Substitutions in a nanobody designed against a DUF6915 protein

The target was a DUF6915 domain-containing protein from Bacteroidota.

Target sequence: MSAPHIHAISSAKKYGGVMDDYMEIHAKMDCSKGYFPDNRHRVLTHTMFWIQEVMLPIFGHVMTNSDGKIVSVKDICEQHILEDYRQKFIPTPQDFIQEMEFKDWMQNGRSVPESCKKLYKAKRDFSQSNID

Starting nanobody, numbered sequentially along the chain: QVQLVESGGGLVQPGRSLRLSCAASGYTLSNYATAWYRQAPGKQRELVASINAFGRLYYADSVKGRFTISRDNGKNTVYLQMNSLKPEDTAVYYCNVGANKYWGQGTQVTVSS

Predicted complex (target, then binder):
């Protein structure tokens, strides 16, 4: 896994400018990292869905680097993902979902995840303990 | 529910200035890229300037040095200051938010003697 600054250095080598030109983009591509203990956080940020629905709306289609060159934001984001997969591919959401076991709670709440059963009970107990 | 309202267009002489405004409701402009596009009759819509969520700016070569994009977060409004206007700047100017997700109705800018 590359830290955002390593991707930003790579962008500067590929597109010109300096790494600071690209840091915000790469930090946002990796913003999911704190939510998982490993690189499966990339299910959230490392497909074209994240690029199209989150990155482009925030950053626009193009940016101007400090050399005055115009760079495609989509290209920067795709290269980030390629670098994280040894330049071999960009995964699809389907690639991730096919590895995930489907559970009834995922179907409009037909059941309750085990973690939420405990949270629901703890929430009731917490309300009672505020009297303590 | 999202609305973008452009204003500030008009007829001006070459060399003069105009300031366009794009006021937004239904969302917060500082969370998204906002861009000004323009379209002259018979021509394709072109990107003129943009400001992204982090405040970084882009200008097309044809307007660089003459136009300035800015954002007022308190008024939820993006501006385009257009100085040293030329006849070739004549177009309908459109506000765009979120990389083509939302568009205003446009405001006409006409530069002629």
């Amino acid at each position: 896994m590359s830290a955002p600054h390593i991707h930003a250095i790579s962008s500067a080598k590929k597109y010109g400018g300096v790494m600071d030109d690209y840091m915000e983009i790469h930090a946002k591509m990796d913003c999911s990292k704190g939510y998982f203990p490993d690189n499966r956080h990339r299910v959230l940020t490392h497909t074209m869905f994240w690029i199209q629905e989150v990155m482009l709306p925030i950053f626009g289609h193009v940016m101007t680097n400090s050399d005055g060159k115009i760079v495609s934001v989509k290209d920067i984001c795709e290269q980030h993902i390629l670098e994280d997969y040894r330049q071999k591919f960009i995964p699809t959401p389907q690639d991730f979902i096919q590895e995930m076991e489907f559970k009834d709670w995922m179907q409009n709440g037909r059941s309750v995840p085990e973690s939420c059963k405990k949270l629901y009970k703890a929430k009731r107990d917490f309300s009672q303990s505020n009297i303590d | 529910q999202v609305q973008l309202v452009e204003s500030g267009g008009g007829l001006v002489q070459p060399g003069r200035s105009l300031r366009l405004s794009c006021a937004a409701s239904g969302y917060t402009l500082s969370n998204y890229a906002t861009a000004w596009y323009r379209q002259a009759p018979g021509k394709q819509r072109e990107l003129v300037a943009s400001i992204n969520a982090f405040g970084r700016l882009y200008y097309a070569d044809s307007v660089k040095g003459r136009f300035t994009i800015s954002r007022d977060n308190g008024k939820n409004t993006v501006y385009l200051q257009m100085n040293s206007l030329k006849p070739e700047d004549t177009a309908v100017y459109y506000c765009n938010v979120g990389a083509n997700k939302y568009w205003g109705q446009g405001t006409q800018v006409t530069v002629s003697s």

Every structure and outcome here was computed, and nothing about binding was measured.

The first candidate carried Lys101→Thr in the nanobody's CDR3, where the lysine formed a salt bridge with the target's Glu53 and lay against its Pro57. The modelled interface deteriorated, and the nanobody could no longer be placed reliably. Threonine is short and uncharged, so losing the ion pair was the likely cause.

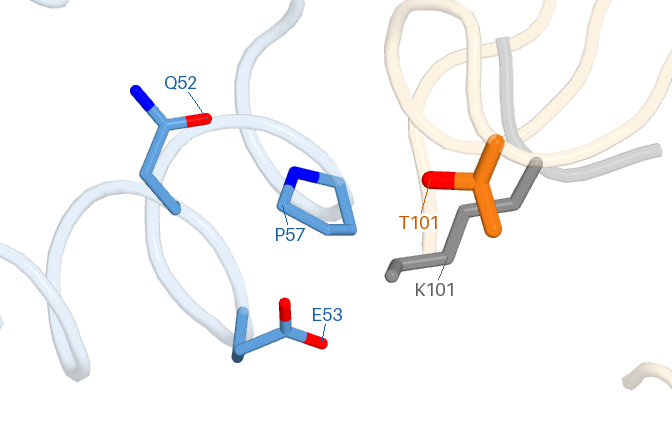
Lys101→Thr near the target's Glu53 and Pro57, with the old side chain gray, the new one orange and target residues blue. Only one of the repeated predictions is pictured each time, with dashes for its possible hydrogen bonds; the description keeps to bonds found in a majority of the models.

Ala33→Ile altered a CDR1 residue whose backbone hydrogen-bonded to the backbone of the target's Pro57 and Ile58. This too made the modelled interface worse, leaving no dependable pose. Isoleucine branches right beside the main chain and may have hindered the close approach those bonds need.

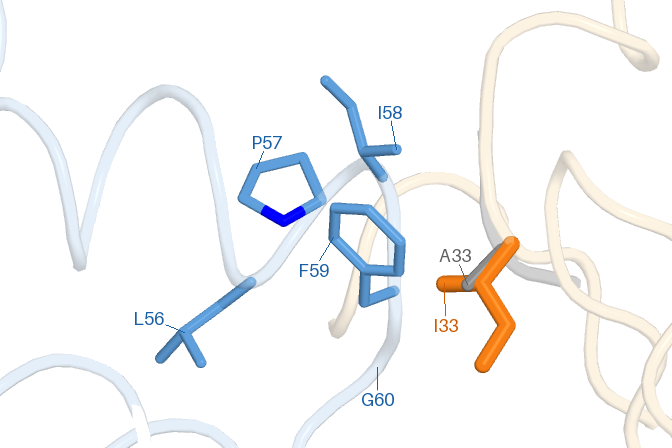
Ala33→Ile beside the target's Pro57, Ile58 and Phe59.

Next door, Tyr32→Ile replaced a ring that rested on the target's Pro57. The modelled interface deteriorated, and the binding position became uncertain. Aromatic faces stack well on proline, and an aliphatic side chain was probably a poor stand-in.

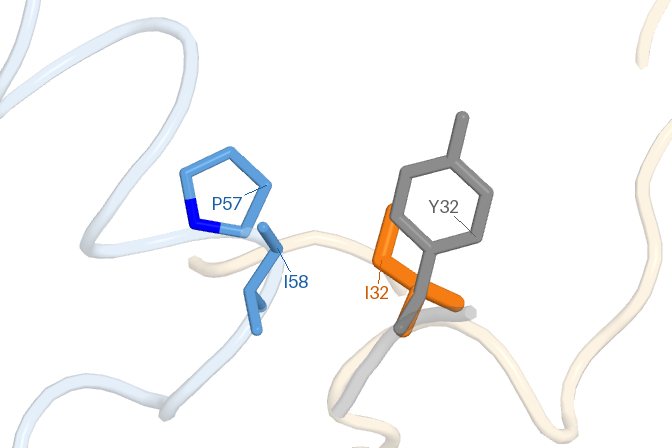
Tyr32→Ile with the target's Pro57 and Ile58.

Ala99→Tyr enlarged a CDR3 residue nestled against the target's Leu56 and His61. The result was a poorer modelled interface with no trustworthy placement. A bulky ring may have been hard to accommodate where a methyl group had sat.

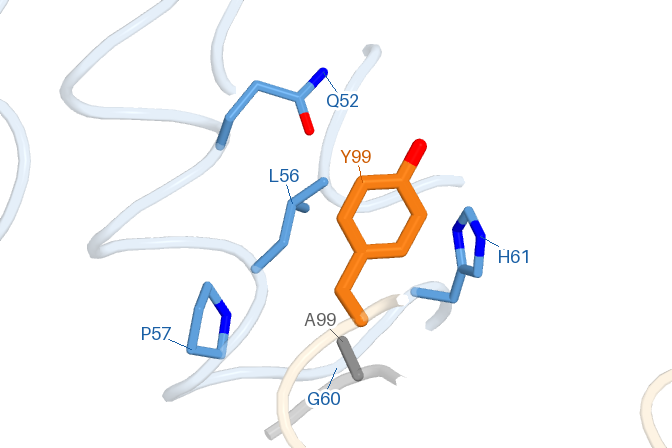
Ala99→Tyr near the target's Leu56, Gly60 and His61.

In CDR2, Leu57→Thr changed a residue that only grazed the target's Thr64. The modelled interface was essentially unchanged. Threonine made the same marginal contact, suggesting that this side chain contributed little, and the starting nanobody remained the best design so far.

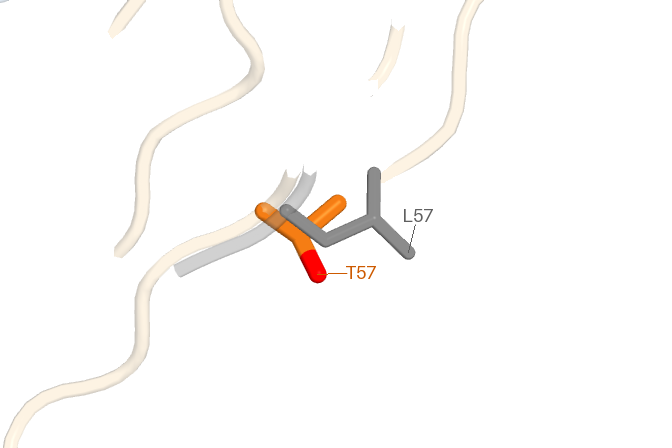
Leu57→Thr, with no target residue close enough to be drawn.

Ala99→Gly + Asn100→Asp removed the methyl group lying against the target's Leu56 and His61 and put a charge on the residue that hydrogen-bonded to His61. The modelled interface deteriorated sharply, and no credible pose remained. Glycine could have cost packing and loosened CDR3, but this candidate could not separate the two substitutions.

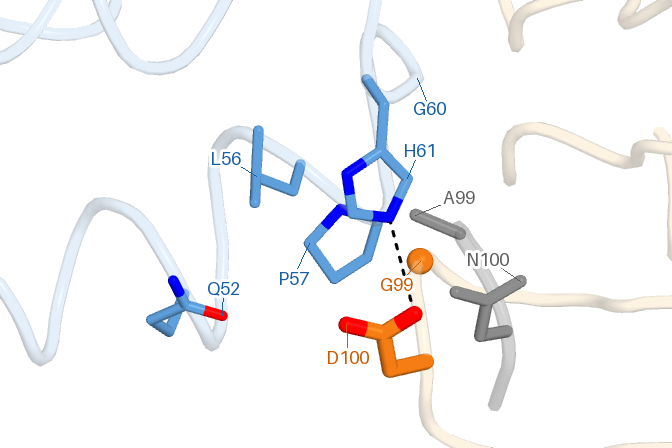
Ala99→Gly + Asn100→Asp around the target's Leu56 and His61.

Phe54→Pro replaced a CDR2 ring that touched the target's Glu24, Ile58 and Phe59. The modelled interface improved, making this the best design so far. Proline kept contact with Glu24 and Phe59, while the nanobody's Arg56 changed partners. It gave up its salt bridge to Glu24 and its hydrogen bond to the Asp20 backbone, and instead met the target's Met63 and bonded to the Thr64 backbone. Proline may have steadied the turn in a shape that suited this surface.

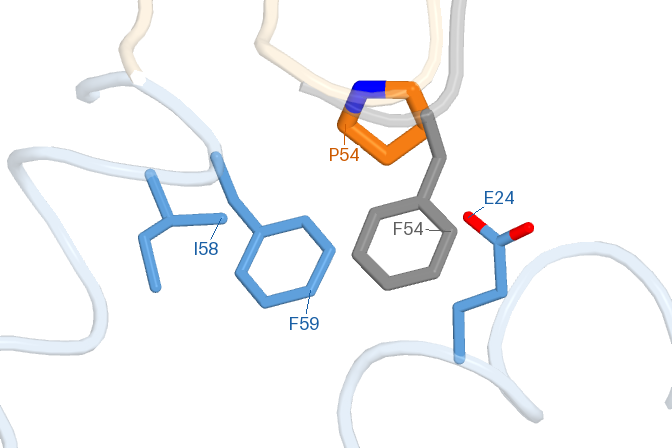
Phe54→Pro against the target's Glu24, Ile58 and Phe59.

On that background came Tyr58→Thr + Asn100→Asp. The tyrosine had leaned on the target's Val62 and Ile70, and the asparagine had hydrogen-bonded to its His61. With both changed, the modelled interface improved, and the pair was carried forward. Thr58 kept the Ile70 contact and hydrogen-bonded to both the backbone and side chain of the target's Thr64, as a short hydroxyl side chain can do beside a strand. Asp100 held the bond to His61 and also nestled against it, while the nanobody's Lys101 left Pro57. Neither substitution could be credited alone. Still, aspartate was tolerated here, which cast suspicion on Gly99 in the earlier pair.

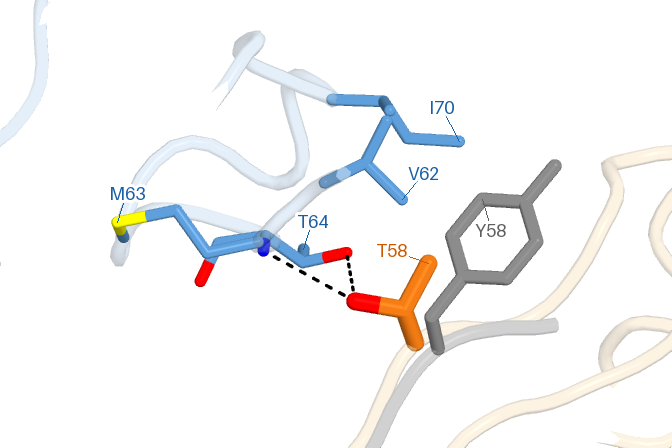
Tyr58→Thr beside the target's Val62, Thr64 and Ile70.

Thr58→Tyr + Asp100→Thr then changed the same positions, which were hydrogen-bonded to the target's Thr64 and His61 respectively. Compared with the best design so far, the modelled interface deteriorated severely. Tyr58 returned to Val62 and Ile70 without bonding to Thr64, and Thr100 made no lasting contact with the target. Losing polar anchors in both loops at once plausibly explained the size of the drop.

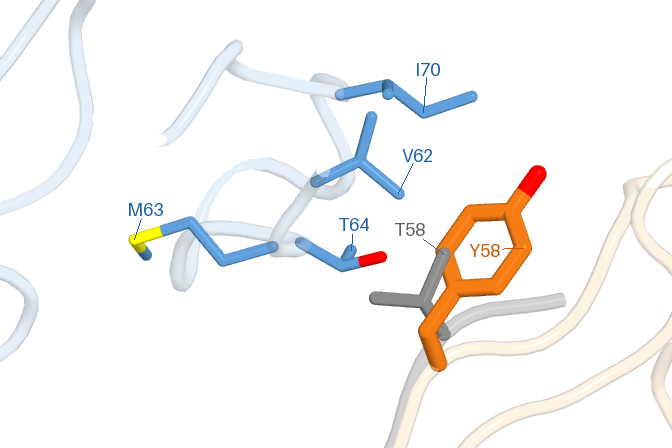
Thr58→Tyr beside the target's Val62, Thr64 and Ile70.

Arg56→Trp exchanged a CDR2 residue that made a salt bridge with the target's Asp21, touched its Met63 and bonded to its Thr64 backbone. The modelled interface improved, and this candidate became the best design so far. Tryptophan lay across the target's Glu24, Ile25, Phe59 and Met63. Elsewhere, the nanobody's Asn52 gained a hydrogen bond to the Phe59 backbone, and its Thr58 reached Val62. Covering this largely hydrophobic patch with an indole was apparently worth more than arginine's polar contacts.

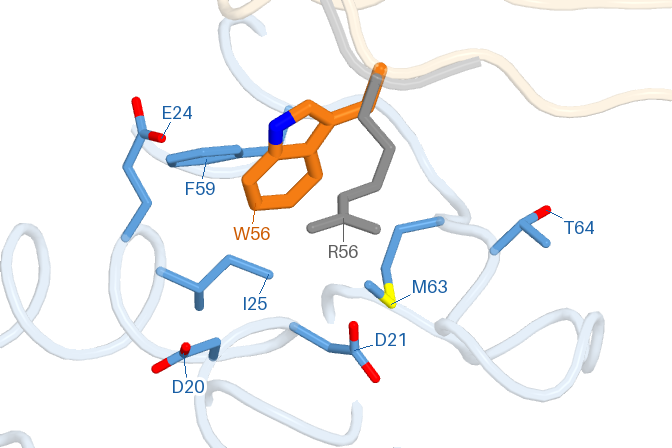
Arg56→Trp among the target's Asp21, Glu24, Ile25, Phe59 and Met63.

Gly98→Glu added a side chain at a CDR3 position that just brushed the target's Pro57. A large deterioration of the modelled interface followed, and the pose became unreliable. So faint a contact did not explain this. The loop may have needed glycine's backbone freedom, or lacked room for a charged side chain.

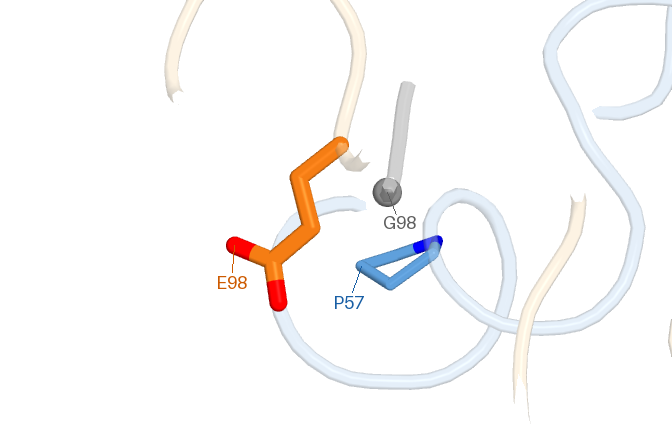
Gly98→Glu near the target's Pro57, with the variant laid onto the earlier design's pose.

Lys101→Gly removed the side chain that paired with the target's Glu53. The modelled interface became much worse. Gly101 had no stable contact and the nanobody shifted, with Thr58 leaving the target's Val62 and Asp100 no longer nestling against its His61. The salt bridge seemed to help set the orientation of the whole nanobody, though added loop flexibility may also have mattered.

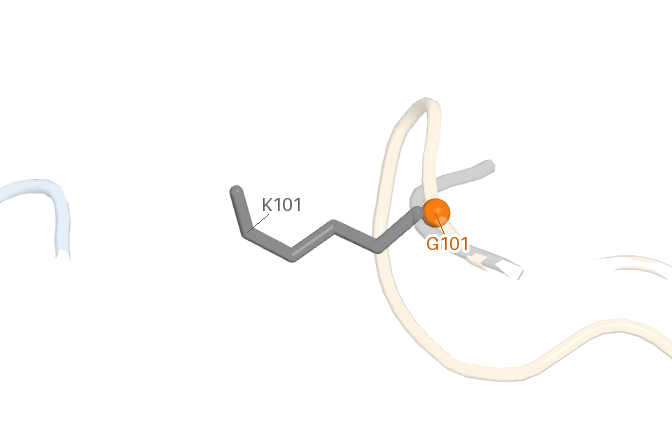
Lys101→Gly, with the old binder laid onto the new pose and no target residue close enough to be drawn.

Lys101→Thr was then tried on the best design so far, again replacing the partner of the target's Glu53. The modelled interface deteriorated, though less than with glycine. This time a pose survived, with threonine only skimming the target's Pro57. Every replacement at this position had removed the positive charge and fared worse, which pointed to the salt bridge.

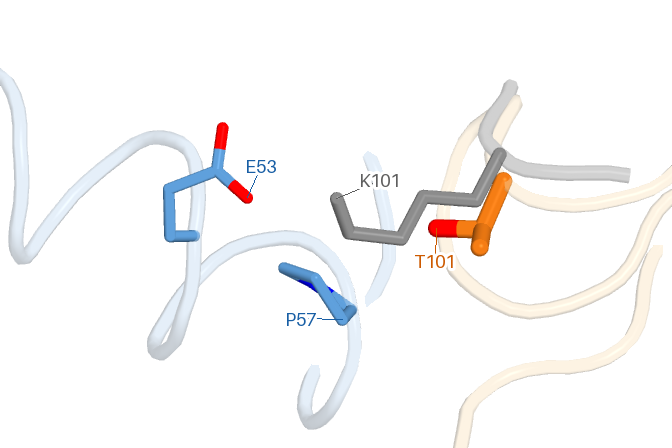
Lys101→Thr with the target's Glu53 and Pro57.

Ala33→Gly trimmed the CDR1 residue whose backbone bonded to the target's Pro57 and Ile58. Here the modelled interface worsened. Glycine kept the bond to Pro57 but lost the one to Ile58, perhaps because a more flexible main chain held the geometry less well.

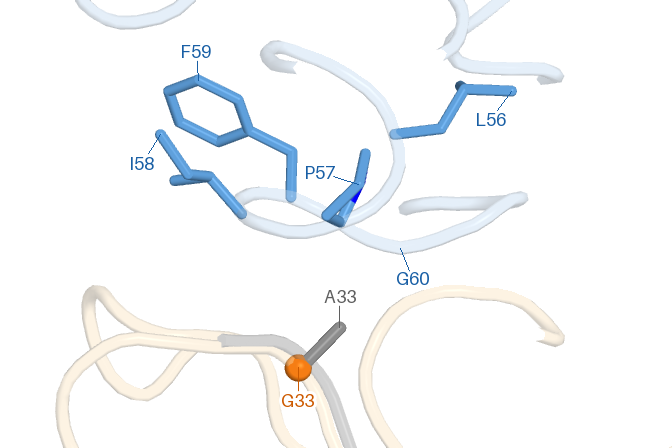
Ala33→Gly beside the target's Pro57, Ile58 and Phe59.

Tyr32→His + Ala99→Glu changed both the ring on the target's Pro57 and the methyl group against its Leu56 and His61. Together they caused the modelled interface to deteriorate. His32 still rested on Pro57. Glu99 touched Leu56, Pro57, Gly60 and His61 and hydrogen-bonded to the backbone and side chain of His61, while the nanobody's Asp100 lost its packing against that histidine. Neighboring acids may have competed for His61, or the smaller ring may have covered Pro57 less well. In either case, the added contacts did not make a better design.

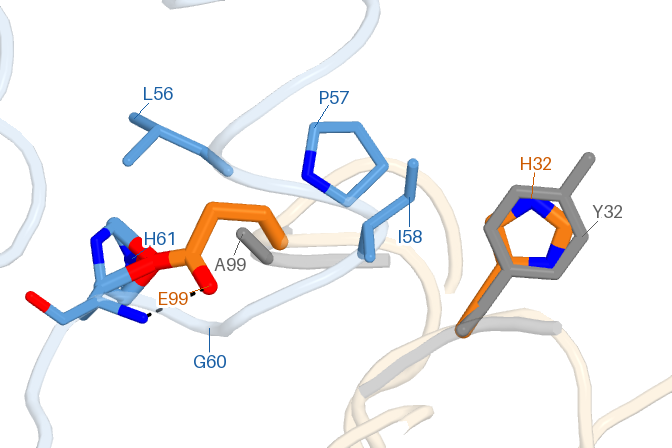
Tyr32→His + Ala99→Glu around the target's Leu56, Pro57, Gly60 and His61.

Ala33→Tyr placed a large ring on the residue that made backbone bonds with the target's Pro57 and Ile58. The modelled interface deteriorated. Both bonds survived and the ring reached the target's Phe59 and Gly60, but the nanobody's Thr58 lost touch with Val62. There was evidently room for a larger side chain, although fitting it may have nudged CDR2 out of position. Alanine had fared better than glycine, isoleucine and tyrosine alike.

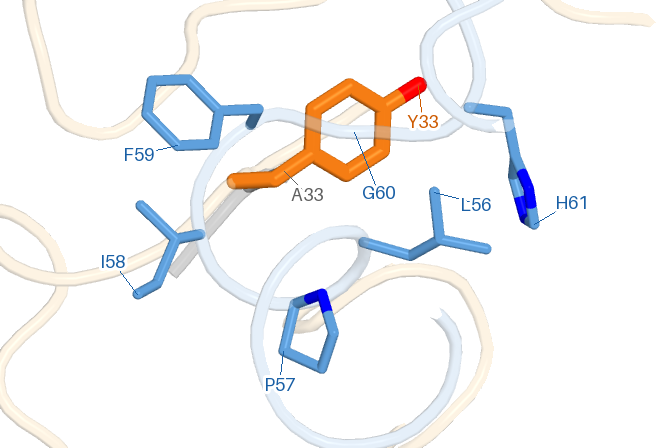
Ala33→Tyr near the target's Pro57, Ile58, Phe59 and Gly60.

The best design overall carried Phe54→Pro + Arg56→Trp + Tyr58→Thr + Asn100→Asp. Its modelled interface was confidently predicted and greatly improved over the start.

Final nanobody: QVQLVESGGGLVQPGRSLRLSCAASGYTLSNYATAWYRQAPGKQRELVASINAPGWLTYADSVKGRFTISRDNGKNTVYLQMNSLKPEDTAVYYCNVGADKYWGQGTQVTVSS

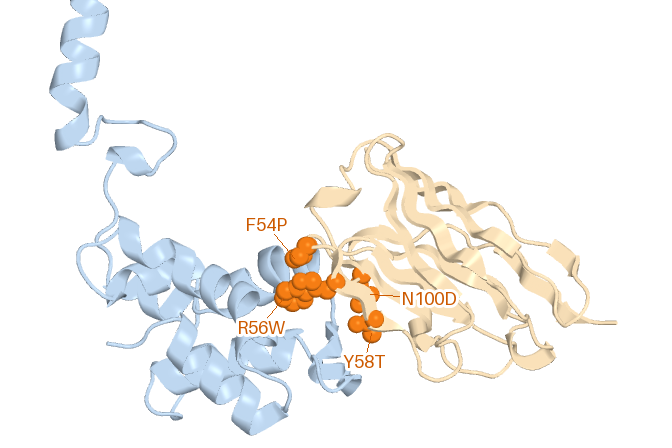
The final complex, with the target pale blue, the nanobody pale orange and the side chains that differ from the start as orange spheres.

The predictions favored a binder that gripped the target's helix end at Pro57 to Phe59, using backbone hydrogen bonds from Ala33 and Ala53, an aromatic Tyr32 on the proline, and Asn52 against the phenylalanine. In CDR2, they favored a compact proline at 54 and a broad aromatic at 56 over the target's Ile25, Phe59 and Met63. A small hydroxyl side chain at 58, bonding to the target's Thr64, was favored together with Asp100 at its His61. CDR3 also did best with Gly98, Ala99 and a long, positive Lys101 reaching the target's Glu53. The changes to avoid were removing that charge, adding bulk at 98 or 99, replacing Ala33 or Tyr32, and giving up the hydrogen bonds at 58 and 100 together.